Biochemist: The target is a MarR family DNA-binding transcriptional regulator from Eubacteriales.

Target sequence: MREIIAEDLLTFLPAFYKKLMKGISITGISKQQLWLLHLVENYDEKPMSYYSEKMMIPKSNLTSISEKLIQDGLIERVFDPKDRRVILLKITEKGRAFLKECKQKSKQDILKKLEVLDENDIKKLGQLFDELKIIFNKLD

Starting binder: MKYRVYVGHDFDEDEDEHVVNLLVIIDGKAFFGNLTADFAQPYFPKNVTPEEDRLFMRIAGKVFDFVKENKDLEPDEFKRRLKELVKSLN

The two are predicted to dock like this:
Amino acid sequence: MREIIAEDLLTFLPAFYKKLMKGISITGISKQQLWLLHLVENYDEKPMSYYSEKMMIPKSNLTSISEKLIQDGLIERVFDPKDRRVILLKITEKGRAFLKECKQKSKQDILKKLEVLDENDIKKLGQLFDELKIIFNKLD
Amino acid sequence: MKYRVYVGHDFDEDEDEHVVNLLVIIDGKAFFGNLTADFAQPYFPKNVTPEEDRLFMRIAGKVFDFVKENKDLEPDEFKRRLKELVKSLN
Repeated sequence: MREIIAEDLLTFLPAFYKKLMKGISITGISKQQLWLLHLVENYDEKPMSYYSEKMMIPKSNLTSISEKLIQDGLIERVFDPKDRRVILLKITEKGRAFLKECKQKSKQDILKKLEVLDENDIKKLGQLFDELKIIFNKLD
Repeated sequence: MKYRVYVGHDFDEDEDEHVVNLLVIIDGKAFFGNLTADFAQPYFPKNVTPEEDRLFMRIAGKVFDFVKENKDLEPDEFKRRLKELVKSLN
């Protein structure tokens, strides 16, 4: 039973999530750019090397990815006050608003995809997610 | 430090690519990764120690290298060799 659950977490749920999200979140930026923006929001004011390491890409690639986000005012470069040779990335209020808008648009698209399900299926999904939340809150 | 590595494999026929979902449990903390030959997207839990970070990134790097090196394999052979890699990591 535990092996089947692990398999579903690693295969079925990711595949289901990808299918649900397919065609959603057309934002005018690439997947890597969006991921960097998420990383900066969650781990604000870190060196550029921190983000390139988390994304498993060379620093030069990170520089290229960040240029669009900086041009659009979603993130900004700031110098580390302790070491001015170090450039940190900082999320802006516009960047936070952009991510919030992306989440809202994604929610709207998901709601539309859920319209193919009848009332009974929606109730079943709601009960299943409630039970999953209870069980998964027991995980660290 | 105790850890365990789990993987899930899918072949995305639309993009003609292997997708690997990685789960590493390190001392009860869950670290995730979504990997293709061109893209790695790791996810970290809260309050990660530097040692846990380094361990996860080392494991994720090995799996990412495998995906890149084997990107042209047929899905069944890719899955078979991926299982061998995971066995060696555990």

None of these binders has been made or assayed, so all structures and binding effects are predictions.

What does V7M/M57I do?

Structural biologist: Binder V7 grazes target L10, while M57, on the binder's first helix, rests against target K54 and M56. Predicted affinity falls. No reliable bound structure emerges, so contacts cannot explain the loss.

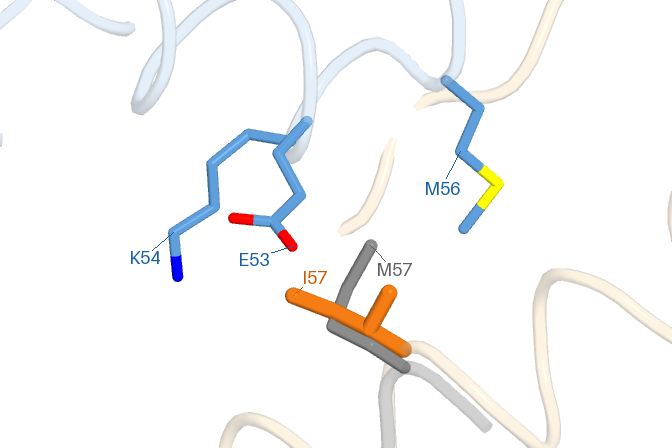
M57I beside target E53, K54 and M56, with the old side chain gray, the new one orange and target residues blue. Only one of the repeated predictions is pictured each time, with dashes for its possible hydrogen bonds; a bond that most other predictions lack is treated as absent in the text.

Biochemist: What about F64Y?

Structural biologist: Binder F64, on that same helix, lies against target M56. The edit is predicted to be neutral, and the baseline stands. Tyrosine keeps the contact, suggesting that either aromatic ring serves.

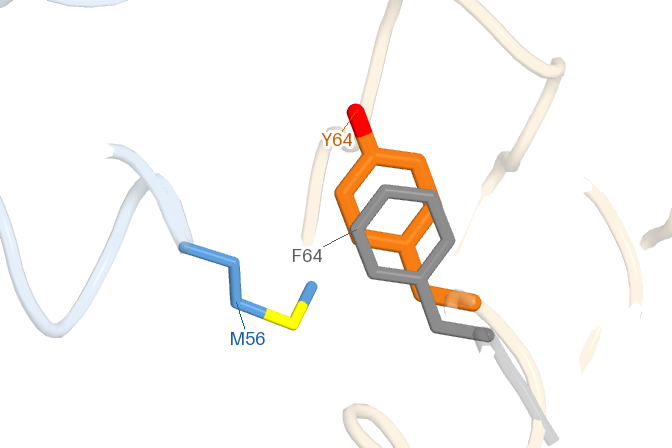
F64Y beside target M56.

Biochemist: And F39L?

Structural biologist: F39, on the binder's fourth strand, touches target Q32. Predicted affinity rises sharply, and this mutant becomes the baseline. L39 reaches target K31, Q32 and W35, and the backbone of binder D38 gains a hydrogen bond to Q32. The smaller leucine probably fits where the rigid ring cannot, letting the neighboring backbone settle against the target.

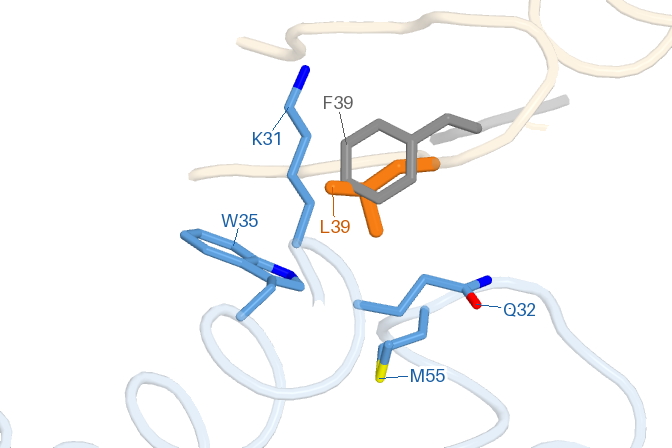
F39L among target K31, Q32, W35 and M55.

Biochemist: How does H9A/P42Y fare?

Structural biologist: In the baseline, binder H9 brushes target T11, and P42 meets target K54. The mutant is a poorer predicted binder. A9 has no stable contact, and Y42 meets target M56. Despite gains elsewhere, binder A40, Y43 and F44 lose their packing on target M56, W35 and K54, respectively. The bulky tyrosine may displace the fourth strand, though H9A could contribute.

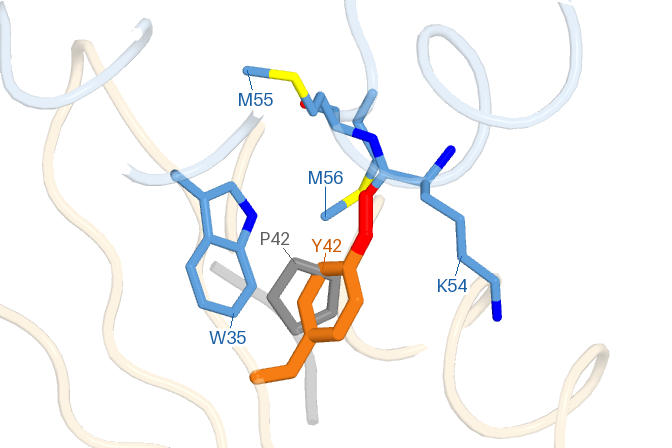
P42Y near target W35, K54, M55 and M56.

Biochemist: What happens with F11W/L39E?

Structural biologist: Binder F11 only skims target K18, whereas L39 nestles among target K31, Q32 and W35. The pair is predicted to be strongly deleterious. There is no trustworthy complex to inspect, but burying glutamate's charge in leucine's place is a plausible cost.

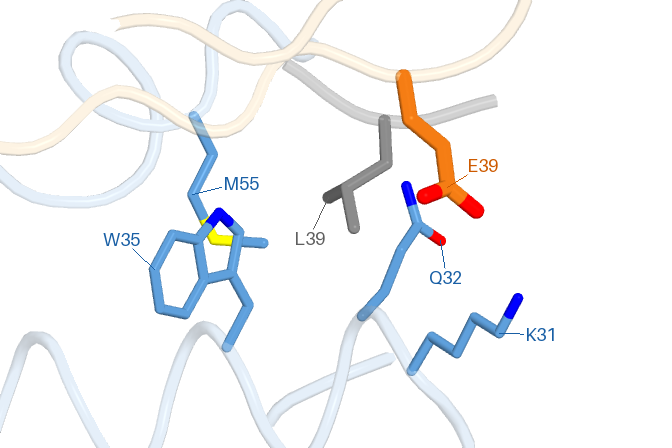
L39E with target K31, Q32, W35 and M55.

Biochemist: And D10G/D12K/A60G?

Structural biologist: Binder D10 forms a salt bridge with target K18, D12 lightly touches that lysine, and A60 sits against target M56. Predicted affinity falls steeply, and the binder cannot be placed with confidence. Removing two negative charges and adding a positive one near K18 may be responsible, though the glycines could also loosen the strand and helix.

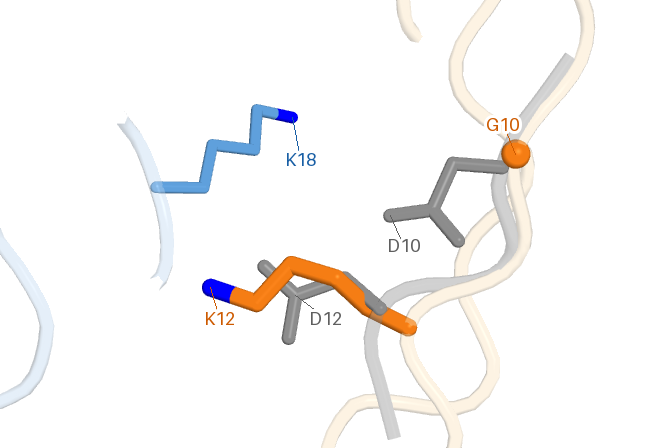
D12K and D10G near target K18.

Biochemist: What does V7S/D10F/F64Y change?

Structural biologist: It replaces binder V7, which grazes target L10, D10, which pairs with target K18, and F64, which meets target M56. This is a better predicted binder, and all three edits carry forward. S7 and Y64 keep the old contacts, while F10 spreads over target P14, A15 and K18, and binder V19 now meets K18. That added nonpolar packing probably outweighs the lost salt bridge, although D10F is never assessed alone.

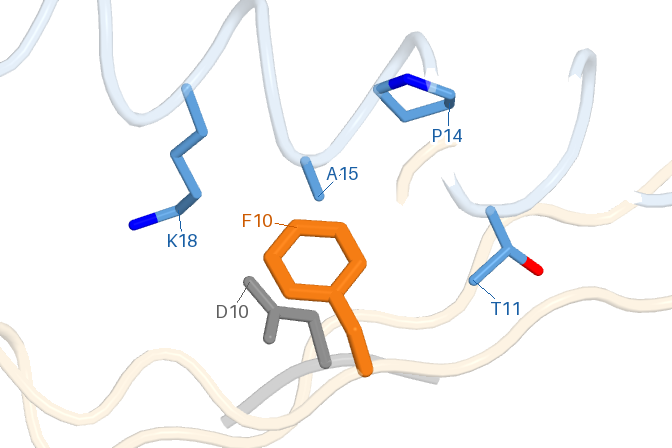
D10F beside target T11, P14, A15 and K18.

Biochemist: What about D12L?

Structural biologist: D12, on the binder's first strand, now both leans on target K18 and forms a salt bridge with it. The edit is predicted to be deleterious. Leucine scarcely reaches the lysine, which also loses its salt bridge to binder E17 and its packing with V19. The aspartate seems to hold K18 in place for its neighbors.

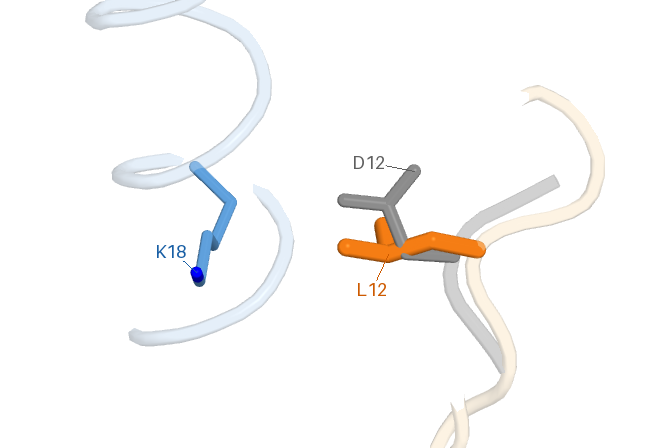
D12L beside target K18.

Biochemist: And P42L/D53E?

Structural biologist: Both binder residues engage target K54, P42 by packing and D53 through a salt bridge. Predicted affinity rises, making this the baseline. E53 preserves the bridge and L42 lies against target M56, though binder A40 loses its packing on M56 and M57 its packing on K54. Leucine plausibly suits the nonpolar methionine, and the strand, better than proline, but either edit could supply the gain.

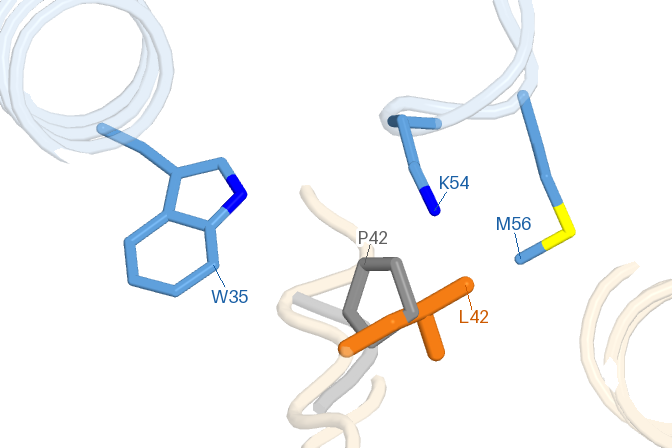
P42L near target W35, K54 and M56.

Biochemist: How does L39M/Q41F/E53W compare?

Structural biologist: Binder L39 contacts target K31, Q32 and W35, Q41 rests on W35, and binder E53 pairs with target K54. The mutant is a much poorer predicted binder. F41 keeps W35, but M39 loses it, and W53 trades the salt bridge for contact with the target's own E53. Binder D38's hydrogen bond also disappears. New contacts elsewhere apparently cannot make up for these losses.

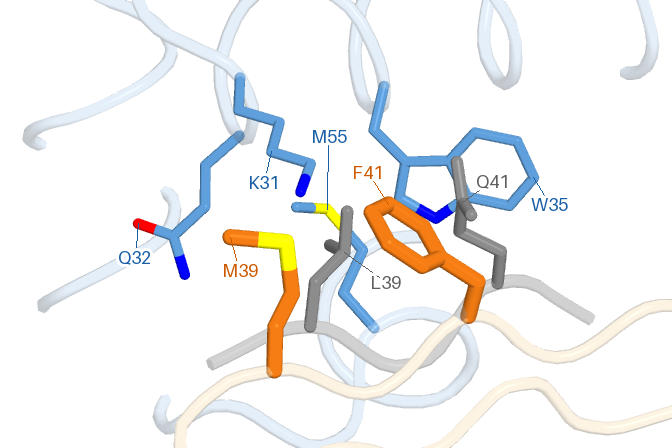
L39M and Q41F among target K31, Q32, W35 and M55.

Biochemist: What happens with G8I/L42Q?

Structural biologist: Binder G8 brushes target L10 and T11, and L42 lies on target M56. Predicted affinity falls a long way. I8 presses on L10, while Q42 leaves M56 and hydrogen bonds to the backbone of target K54. Binder F10 loses target A15, and E17 and V19 lose K18. Crowding at position 8 and lost nonpolar contact at 42 could both matter.

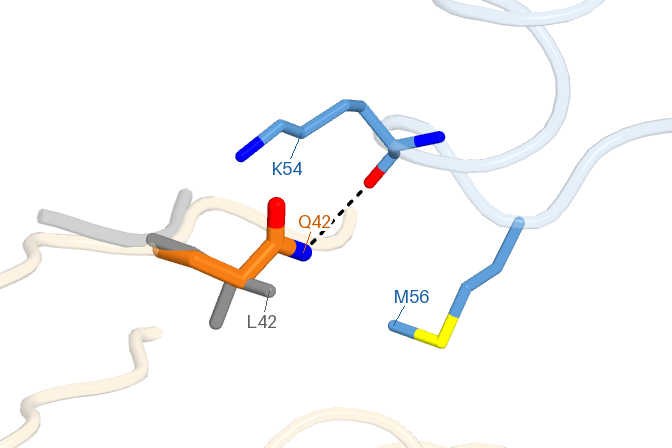
L42Q beside target K54 and M56.

Biochemist: And G8M/L39T/Q41Y?

Structural biologist: Binder G8 sits close to target L10 and T11, while L39 and Q41 share target W35, with L39 also covering K31 and Q32. The combination is predicted to be severely deleterious, and yields no dependable bound model. Short, polar threonine may fill leucine's place badly, but the other edits add bulk that could also interfere.

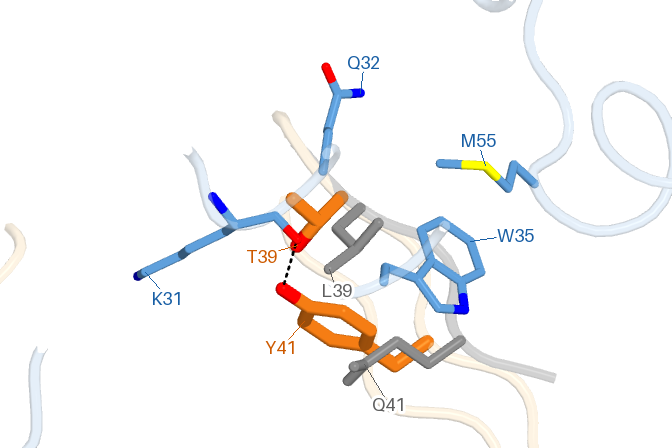
L39T and Q41Y with target K31, Q32, W35 and M55.

Biochemist: What does N21F do?

Structural biologist: N21, on the binder's second strand, touches target L10 and P14 and hydrogen bonds to L10's backbone. Predicted affinity falls. F21 retains only P14, which binder F10 now loses, although binder Y6 picks up target L10. The ring cannot make asparagine's hydrogen bond and may compete with F10 for space.

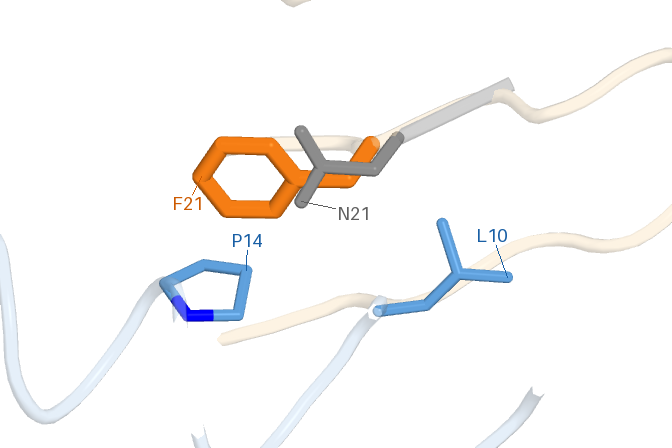
N21F beside target L10 and P14.

Biochemist: How about D38H/A40L/A60M?

Structural biologist: Binder D38, in a loop, bonds through its backbone to target Q32. A40 skims target W35, M55 and M56, and A60 abuts M56. This is a far poorer predicted binder, with no convincing docked arrangement. Enlarging two alanines that face the same methionine may overcrowd it, though an effect of D38H cannot be excluded.

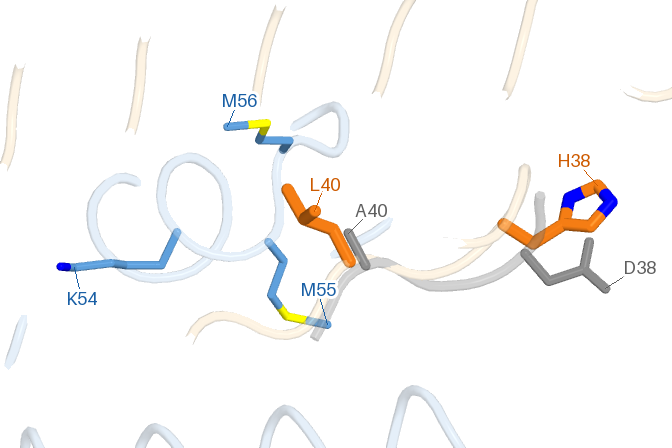
A40L and D38H with target K54, M55 and M56.

Biochemist: And S7N?

Structural biologist: Binder S7 makes only glancing contact with target L10. Predicted affinity is essentially unchanged, so serine stays. Asparagine touches L10 just as lightly, suggesting that this side chain adds little to the interface.

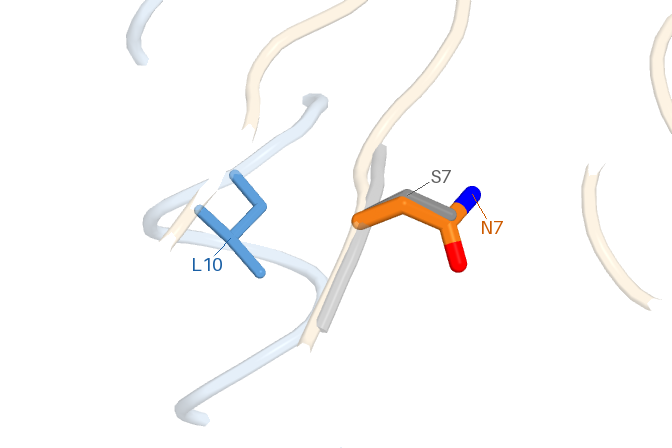
S7N near target L10.

Biochemist: What comes of D12S/D14Y/Y64L?

Structural biologist: Binder D12 and the loop residue D14 form salt bridges with target K18 and K22, respectively, and Y64 meets target M56. The edits are predicted to be deleterious. Each replacement still touches its partner, but both bridges vanish. That probably costs more than a new bridge from binder E15 to target K31 returns.

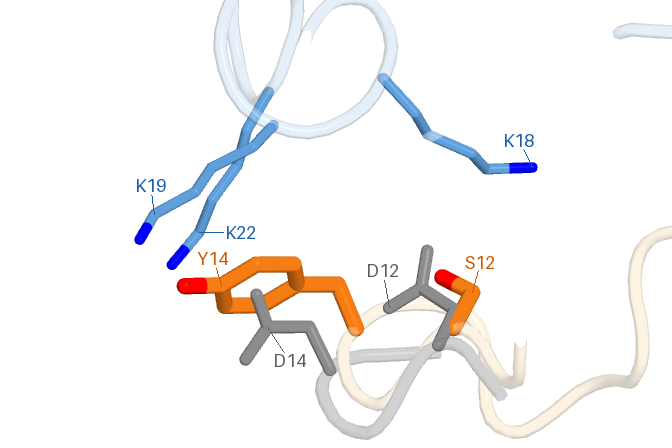
D14Y and D12S near target K18, K19 and K22.

Biochemist: And D12I/L35K/A40V?

Structural biologist: Binder D12 pairs with target K18, L35 on the third strand grazes target M56, and A40 skims target W35, M55 and M56. Predicted affinity falls sharply. I12 touches K18 without a salt bridge, and binder E17 loses its bridge too. K35 finds no lasting partner, and V40 meets M56 while binder L42 loses it. Disturbing both patches together may explain the size of the drop.

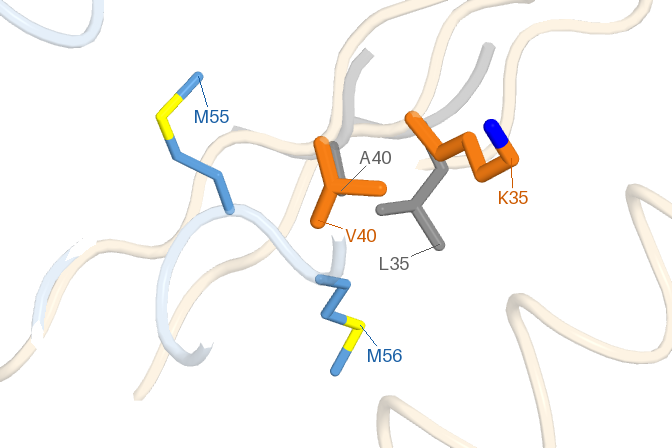
A40V and L35K near target M55 and M56.

Biochemist: Which design comes out best overall?

Structural biologist: The one carrying V7S/D10F/F39L/P42L/D53E/F64Y. It is a far better predicted binder than the start, with a confidently modelled interface.

Its sequence: MKYRVYSGHFFDEDEDEHVVNLLVIIDGKAFFGNLTADLAQLYFPKNVTPEEERLFMRIAGKVYDFVKENKDLEPDEFKRRLKELVKSLN

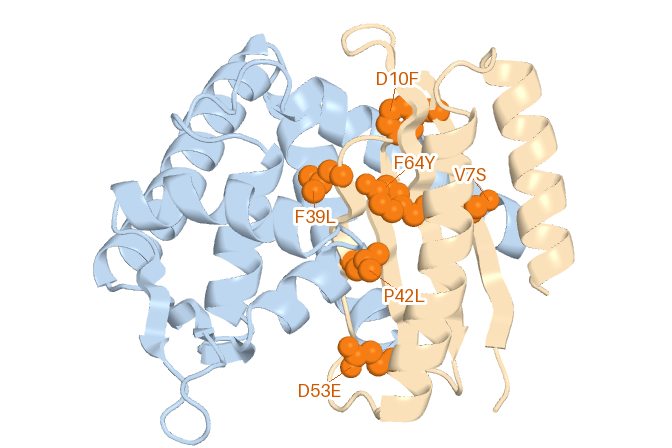
The final complex, with the target pale blue, the binder pale orange and side chains that differ from the start as orange spheres.

Biochemist: So what does this target want from a binder?

Structural biologist: The predictions favor well-fitted nonpolar side chains flanked by acidic ones. Leucine at binder position 39, against target K31, Q32 and W35, has the clearest support, with binder Q41 and Y43 also covering W35. Phenylalanine at 10, over target P14, A15 and K18, and leucine at 42, on target M56, appear favorable, though each arrives with other edits. Either phenylalanine or tyrosine serves at 64.

Among polar contacts, they favor asparagine at 21 for the backbone of target L10, and the backbone of binder D38 within reach of target Q32. Acidic residues complement the target's lysines: positions 12 and 17 for K18, 14 for K22 and 53 for K54.

They argue against a nonpolar residue at 12 or a bulky ring at 21. More tentatively, since the evidence comes from combined edits, they disfavor polar residues at 39 and 42, and larger side chains in place of binder G8, A40 and A60.